# Minibinder swaps against a putative MmcQ/YjbR DNA-binding protein

The target is a putative DNA-binding protein of the MmcQ/YjbR family, from Micromonosporaceae.

Target sequence: MSAEPLVQLRRICLALPETSEVDGSAEAGFRVRDKIFAMRHRVAERDSVWFKAEHGERLVHAAPGQYFNPPYVDRHGWIGAWLDVEQDWDELAALLVAAHQMTAPELTEPVIGPG

Starting binder sequence: SKNYDVWDALVDVEASDGKRFFLFVSYNEEYEKLHIESPKKEELTKEVIRKAVEKFLKILRAR

The two are predicted to dock like this:
Amino acid sequence: MSAEPLVQLRRICLALPETSEVDGSAEAGFRVRDKIFAMRHRVAERDSVWFKAEHGERLVHAAPGQYFNPPYVDRHGWIGAWLDVEQDWDELAALLVAAHQMTAPELTEPVIGPG
Amino acid sequence: SKNYDVWDALVDVEASDGKRFFLFVSYNEEYEKLHIESPKKEELTKEVIRKAVEKFLKILRAR
């Protein structure tokens, strides 16, 4: 029994600190501190999730059937993962956790000094 | 290597008619310029653009 991709995205993202979901007409965004760190988006009728990824080009290069460079946002370090193919959900979960951390690092880093 | 500080975020804003937009906002500190774009290439009204700017400025000041 497999969960639908959006259900799996919710399970992963909404477990993260201060994260909420916001829905548009055809998108679902996962937000922390007013910034979206992951967004479910349809591209050419294919389902995907876009997220910030450190060194994301390596993933796109190594697995171009699973990851891609979305237009416009790729210049800001974002990549996409297709949701209409078999996915490594453990790997994708780790990437989404990292996207949250990069978006709101103050929530996942040690307290910065006495002060 | 960076030539200048560029700040960016993907934000959501809600227009007065209840429609929600997801918008990429970037700010180039060297030129003091904001750039706002929809990943979907949809038309953006002045209202939506203004709300995106306001949210981005709130985020920037909260850093």
């Amino acid at each position: 029994m497999s969960a639908e991709p959006l259900v799996q995205l919710r399970r992963i993202c909404l477990a993260l600190p201060e994260t909420s979901e916001v829905d548009g007409s055809a998108e679902a965004g996962f937000r922390v501190r007013d910034k979206i760190f992951a967004m479910r988006h349809r591209v050419a009728e294919r389902d995907s999730v876009w997220f910030k990824a450190e060194h994301g080009e390596r993933l796109v290069h190594a697995a171009p059937g699973q990851y891609f460079n979305p237009p416009y946002v790729d210049r800001h370090g974002w990549i996409g993962a297709w949701l209409d193919v078999e996915q490594d959900w453990d790997e994708l979960a780790a990437l989404l956790v990292a996207a949250h951390q990069m978006t709101a690092p103050e929530l996942t880093e040690p307290v910065i000094g006495p002060g | 290597s960076k030539n200048y500080d560029v700040w960016d975020a993907l934000v959501d804003v809600e227009a007065s008619d209840g429609k929600r937009f997801f918008l990429f906002v970037s700010y180039n500190e060297e030129y003091e310029k904001l750039h706002i774009e929809s990943p979907k290439k949809e038309e953006l009204t002045k209202e939506v653009i203004r709300k995106a700017v306001e949210k981005f400025l709130k985020i920037l000041r909260a850093r």

All structures and changes in binding described here are computational predictions, not measurements.

## Leu10Phe + Val11Gln + Glu37Asp

Binder Leu10, on strand 1, forms a backbone hydrogen bond with target Ile36 and rests against Ile36, Met39 and Trp78. Its neighbour Val11 grazes target Asp34 and Ile36, while Glu37, on binder strand 3, touches target Tyr72 and forms a salt bridge with Arg75. Swapping all three is predicted to be very harmful.

Phe10 keeps the old contacts and adds target Trp50 and Val73, Gln11 stays peripheral, and the shorter Asp37 loses the salt bridge. That loss or crowding by the ring could be responsible.

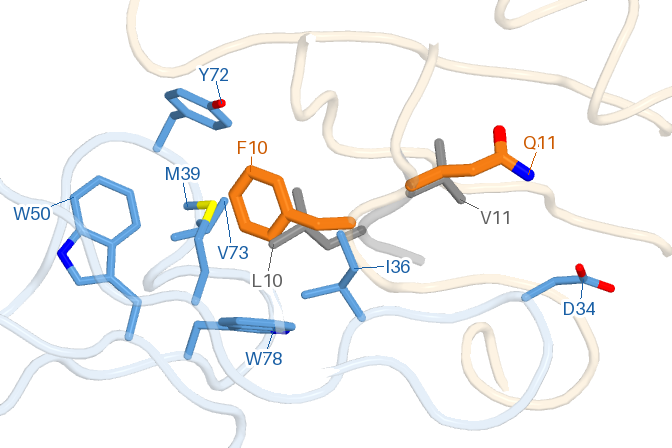
Leu10Phe and Val11Gln, with old side chains in gray, new ones in orange, and target residues including Ile36, Met39 and Trp78 in blue. The close-ups each come from a single predicted structure, whose polar contacts are dashed; the discussion ignores those that don't recur across predictions.

## Val11Tyr

This variant puts tyrosine in place of binder Val11, which only brushes target Asp34 and Ile36. The swap is expected to reduce affinity sharply, and no reliable bound arrangement emerges. Valine's faint contacts do not explain this, though a bulky ring might disturb the backbone pairing next door.

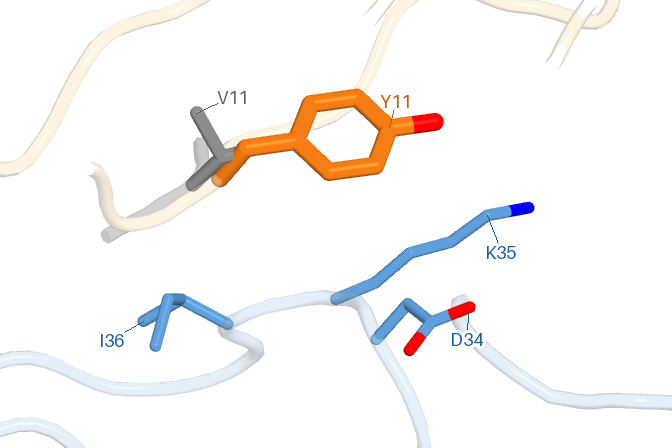
Val11Tyr beside target Asp34, Lys35 and Ile36.

## Phe24Leu

On binder strand 2, Phe24 lies against target Val73, His76 and Trp78. Leucine here is predicted to be harmless, with binding about unchanged, and the parent sequence keeps phenylalanine. Leu24 retains only the His76 contact, which suggests that the ring's other contacts add little in this setting.

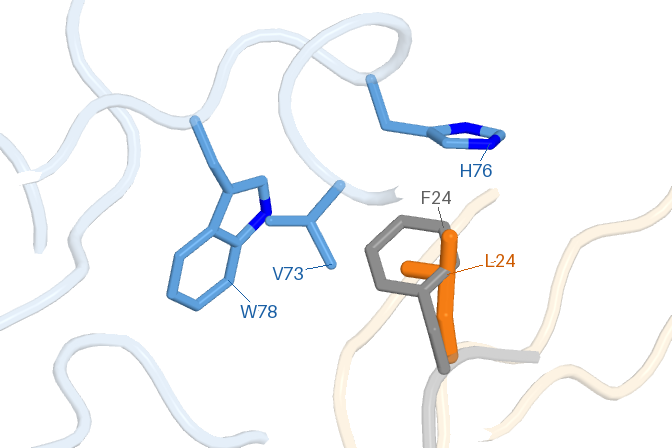
Phe24Leu with target Val73, His76 and Trp78.

## Phe22Leu

Binder Phe22, also on strand 2, spreads across target Val22, Glu27, Gly29, Ile36 and Met39. Changing it to leucine is predicted to be very harmful. The binder can no longer be placed with confidence. A flat ring probably suits this surface, where glycine's lack of a side chain leaves room to lie close to the target's strand.

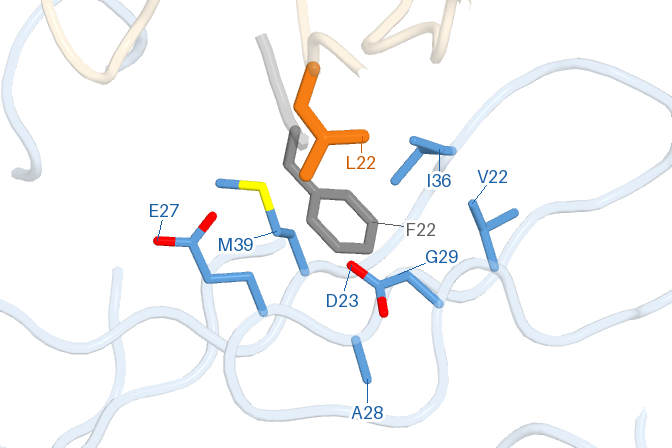
Phe22Leu among target Val22, Glu27, Gly29, Ile36 and Met39.

## Leu10Gln

Glutamine replaces binder Leu10, whose side chain sits among target Ile36, Met39 and Trp78. This is expected to reduce affinity greatly, and the binding position becomes uncertain. Glutamine is close to leucine in size, so the likely cost is burying a polar amide among nonpolar groups.

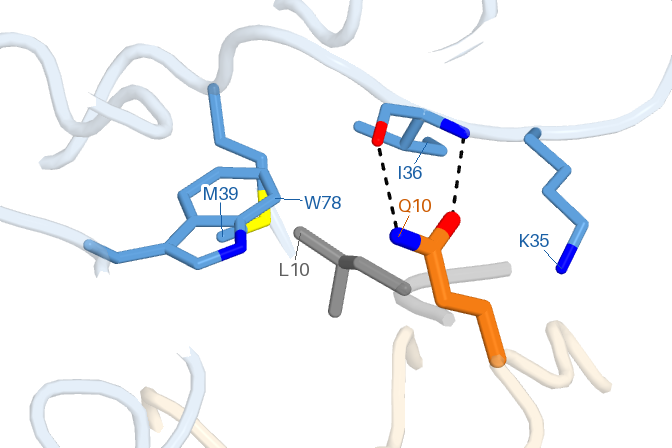
Leu10Gln with target Lys35, Ile36, Met39 and Trp78.

## Phe22Val

This swap trades the binder's Phe22 ring, which spans the target surface from Val22 to Met39, for a small branched side chain. It is predicted to be harmful, though less so than leucine.

The new valine reaches only target Ile36 and Met39. The binder shifts, and its Arg20 loses a hydrogen bond to the backbone of target Asp23. The ring thus appears to help seat the binder, but the contacts do not explain why valine fares better than leucine.

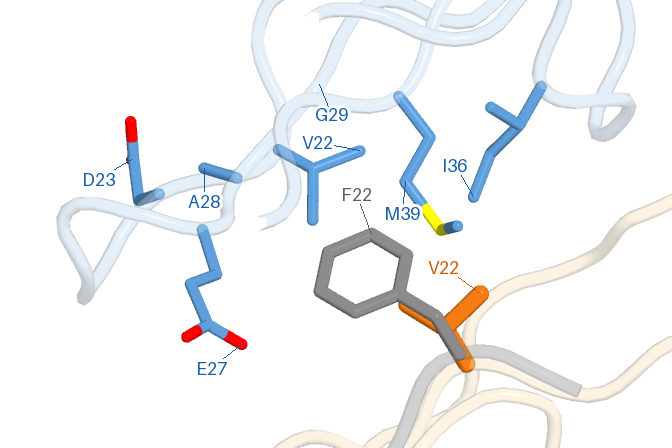
Phe22Val among target Val22, Asp23, Gly29, Ile36 and Met39.

## Asp8Gln + Asp12Phe + Phe22His

On binder strand 1, Asp8 hydrogen-bonds to target His76, and Asp12 touches target Val22 and forms a salt bridge with Arg31. Both change along with binder Phe22, the ring over target Gly29. The combination is predicted to be very harmful and yields no dependable complex. Removing the acid and making the ring more polar are both plausible causes, which this variant cannot separate.

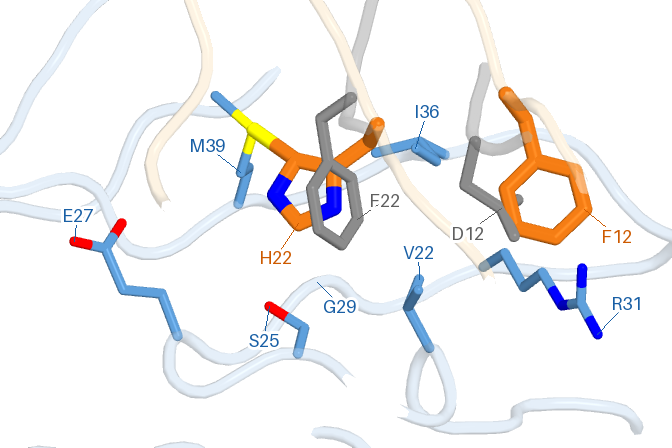
Phe22His and Asp12Phe near target Val22, Gly29, Arg31 and Ile36.

## Asp12Gln

Here binder Asp12, the salt-bridge partner of target Arg31, changes alone to a neutral amide. The swap is expected to reduce affinity severely, leaving the binder without a clear placement. Binder Arg20 and Lys55 also lie near target Arg31, so the aspartate may be needed to offset a cluster of positive charges.

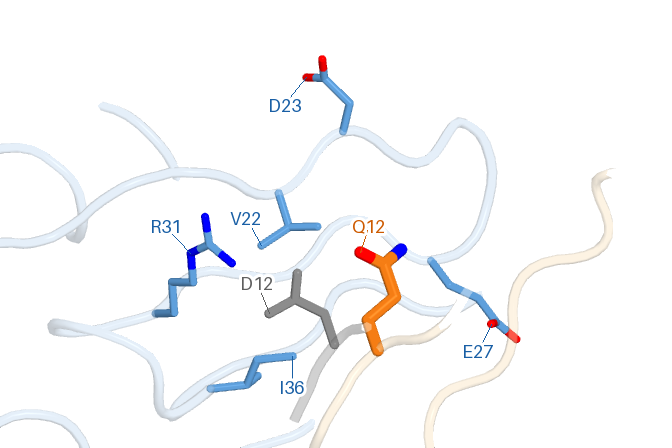
Asp12Gln with target Val22, Arg31 and Ile36.

## Ala9Arg

Binder Ala9, on strand 1, sits against target Lys35. Arginine at this position is predicted to be very harmful, and no trustworthy pose is found. A long, positive side chain probably crowds the lysine and repels it, where a methyl group does neither.

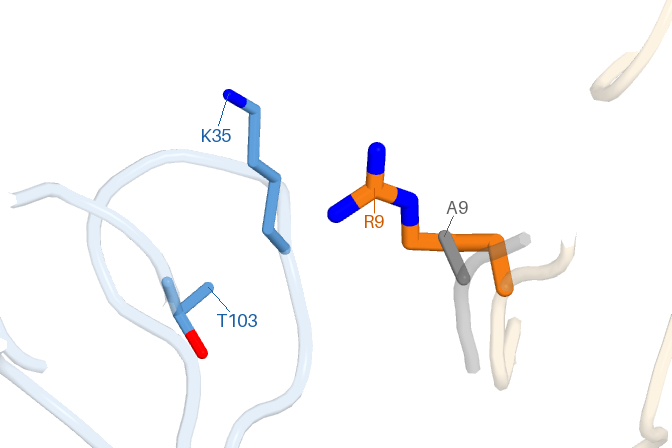
Ala9Arg with target Lys35 and Thr103.

## Leu10Glu + Arg20Met + Ser26Gly

Binder Leu10 occupies the nonpolar patch around target Ile36. On binder strand 2, Arg20 touches target Val22 and hydrogen-bonds to the Asp23 backbone, while Ser26 skims target His76. Together these swaps are expected to reduce affinity greatly, with no convincing bound structure. Burying a charge at position 10 is a likely cause, given the glutamine result, although the other swaps may contribute.

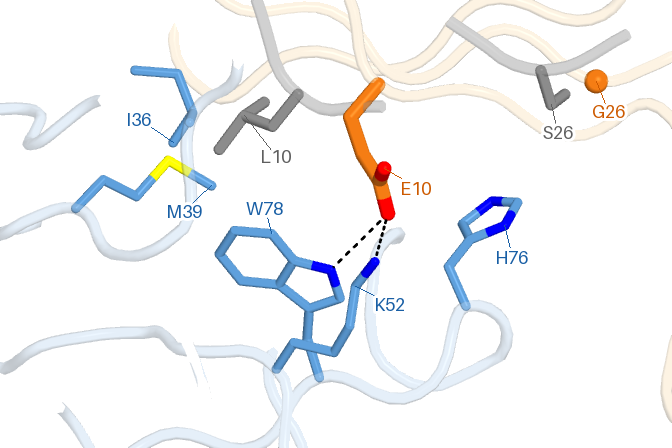
Leu10Glu and Ser26Gly near target Ile36, Met39, His76 and Trp78.

## Pro39Glu

Pro39, in a binder loop, leans on target Trp50. Swapping it for glutamate is predicted to be helpful, and this variant becomes the parent sequence.

Glu39 hydrogen-bonds to target His41 and lies against Tyr72. Binder Phe24 now also reaches target Tyr72, and binder Glu37 gains a hydrogen bond to target His76. These gains seem to outweigh two costs: the new acid is near target Glu27, and binder Lys40 loses its Glu27 salt bridge and its His41 contact. Removing proline's backbone constraint may let the loop settle differently.

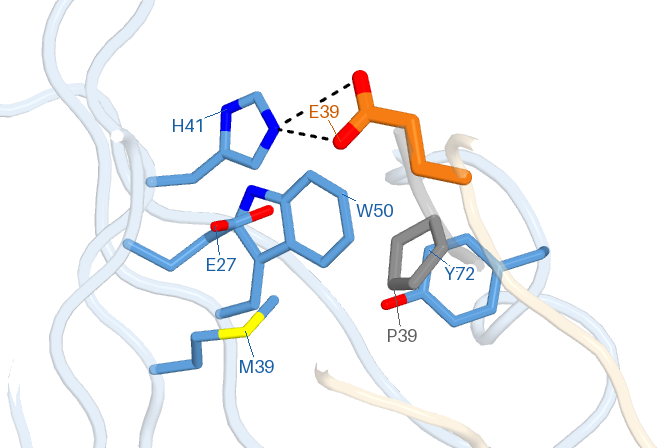
Pro39Glu with target Glu27, His41, Trp50 and Tyr72.

## Asp12Glu

In the new parent sequence, binder Asp12 still touches target Val22 and pairs with Arg31. Glutamate keeps the charge and adds one methylene group. The swap is predicted to be very harmful, and the binder's position is left unresolved. Charge alone is apparently insufficient: the site seems to need aspartate's short reach, which glutamine also lacks.

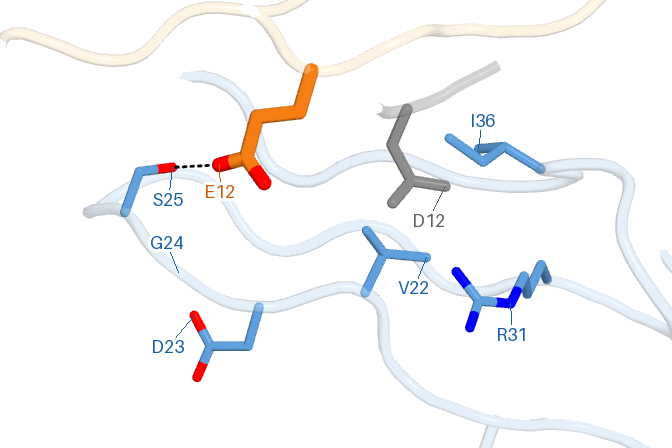
Asp12Glu with target Val22, Asp23 and Arg31.

## Phe24Leu with Glu39 present

Binder Phe24 now contacts target Tyr72, Val73 and His76, and again changes to leucine. This time the swap is expected to enhance affinity, and it joins Glu39 in the parent sequence.

Leu24 keeps all those partners, while binder Arg63 comes near the like-charged target Lys35. These contacts offer no clear reason for the gain, though leucine may fit more easily beside the altered loop. A swap with no effect in one sequence can matter in another.

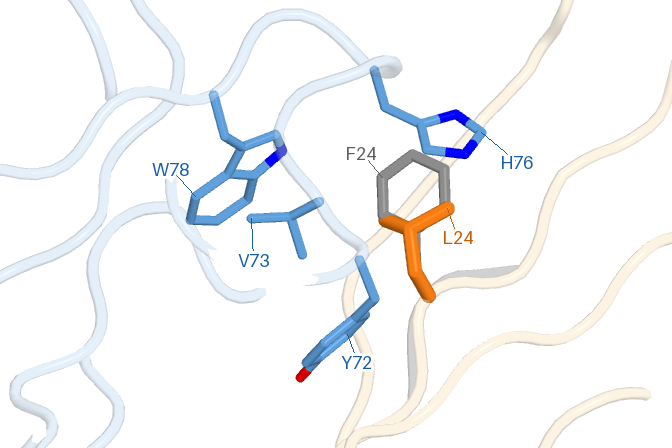
Phe24Leu with target Tyr72, Val73, His76 and Trp78.

## Leu10Phe

Phenylalanine alone now replaces binder Leu10, against target Ile36, Met39 and Trp78. The larger side chain is predicted to be very harmful.

Phe10 preserves those contacts and the backbone hydrogen bond. However, binder Leu24 loses touch with target Tyr72, and binder Glu37 loses its hydrogen bond to target His76. The ring may be too large for the site, loosening the neighbouring part of the interface.

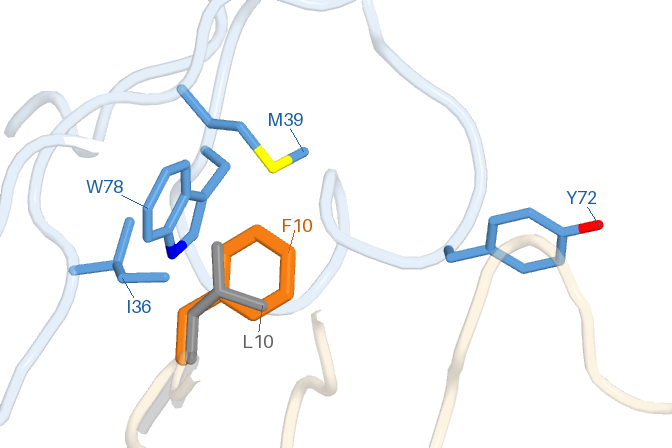
Leu10Phe with target Ile36, Met39, Tyr72 and Trp78.

## Val11Ile + Tyr31Asp + Glu39Lys

Binder Val11 lightly brushes target Asp34 and Ile36, and binder Tyr31, in a loop, has no lasting target contact. Binder Glu39 hydrogen-bonds to target His41, touches Tyr72 and sits near Glu27. The three swaps together are expected to enhance affinity, and all enter the parent sequence.

Lys39 gives up the hydrogen bond but keeps the Tyr72 contact and forms a salt bridge with target Glu27. Binder Phe22 gains contact with target Asp23 and Gly29, while binder Ile11 stays marginal and Asp31 finds no steady partner. Turning repulsion into attraction at position 39 is a plausible explanation, but no variant tests that swap alone.

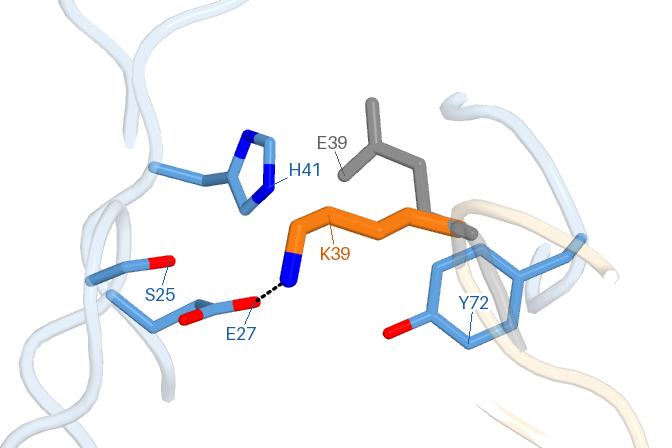
Glu39Lys with target Ser25, Glu27, His41 and Tyr72.

## Leu10Gln with Lys39 present

Binder Leu10, still nestled against target Ile36, Met39 and Trp78, changes to glutamine in the updated parent sequence. Once more the swap is predicted to be very harmful, with no reliable docking position. The gains elsewhere apparently cannot make up for a polar group in this patch.

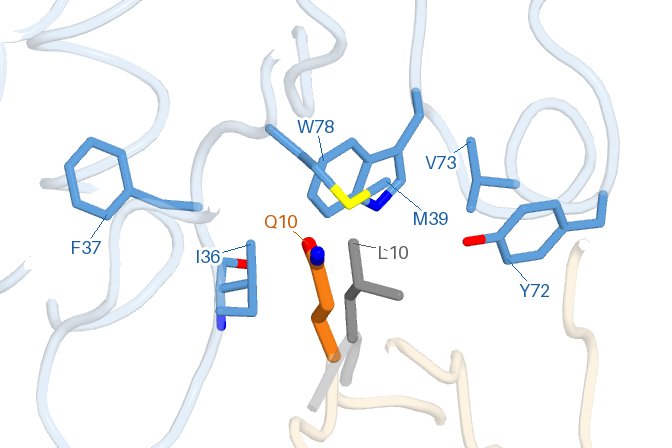
Leu10Gln overlaid on the parent's pose, near target Ile36, Met39 and Trp78.

## Asp8Thr + Leu10Thr + Ser38Tyr

Binder Asp8 now forms a salt bridge with target Lys52, binder Leu10 fills its nonpolar site, and Ser38, in a binder loop, just reaches target Tyr72. This variant is expected to reduce affinity steeply, and its complex cannot be modelled confidently. Threonine is probably too short and polar for position 10, but removing the acid or adding the bulky tyrosine could also matter.

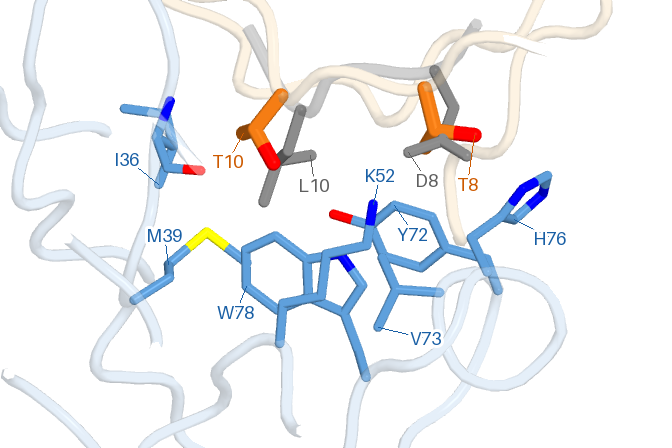
Leu10Thr and Asp8Thr overlaid on the parent's pose, near target Ile36, Met39, Lys52 and Trp78.

## Leu10Lys

Lysine takes the place of binder Leu10 beside target Ile36, Met39 and Trp78. The swap is predicted to be very harmful, and no well-defined binding mode remains. Although lysine has a nonpolar stem, its charged tip is probably costly to bury here.

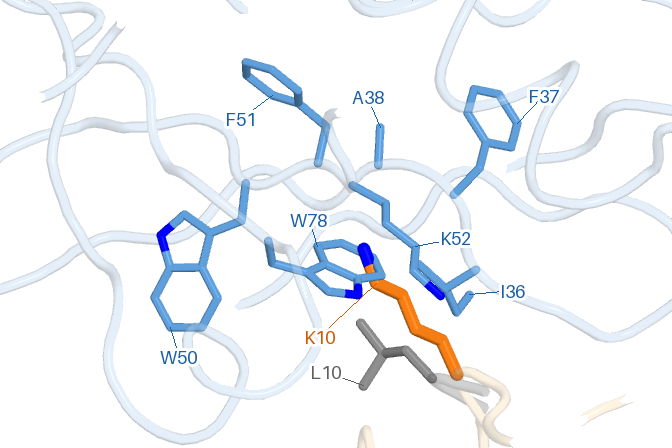
Leu10Lys overlaid on the parent's pose, near target Ile36, Trp50, Lys52 and Trp78.

## Val11Ile + Phe24Leu + Tyr31Asp + Pro39Lys

The best design overall carries these four swaps relative to the start. It is predicted to bind far better than the starting binder, and its interface is modelled with confidence.

Final binder sequence: SKNYDVWDALIDVEASDGKRFFLLVSYNEEDEKLHIESKKKEELTKEVIRKAVEKFLKILRAR

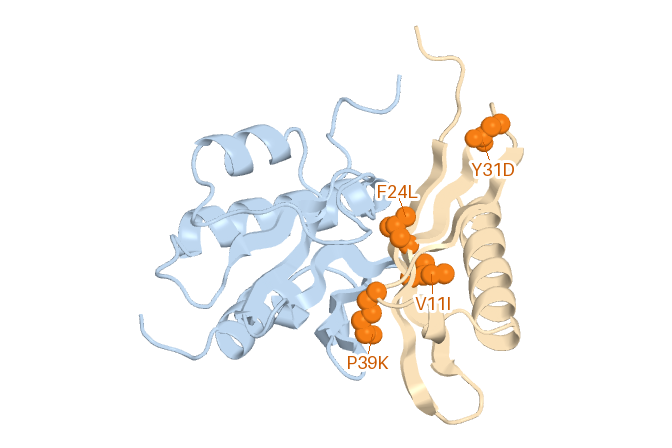
The whole final complex, with the target in pale blue, the binder in pale orange and the side chains that differ from the start as orange spheres.

## What the predictions favor

Binder positions 10, 12 and 22 appear to carry the interface. The predictions favor leucine at 10, with its backbone paired to target Ile36 and its side chain against Ile36, Met39 and Trp78. They favor the short acid aspartate at 12, opposite target Arg31, and a phenylalanine ring at 22, lying over target Val22, Gly29 and Met39.

Around this core, the favored design has a long polar side chain at 39, with lysine reaching both target Tyr72 and Glu27, although its advantage over glutamate is seen only alongside binder Ile11 and Asp31. Leucine is preferred at 24 once the loop proline is replaced. The design also keeps acids at 8 and 37, facing target Lys52 and Arg75, though neither is tested alone.

The predictions argue against polar, charged or aromatic residues at binder position 10, longer side chains at 12 even when acidic, and smaller aliphatic ones at 22. They also disfavor arginine at 9, beside target Lys35, and tyrosine at 11.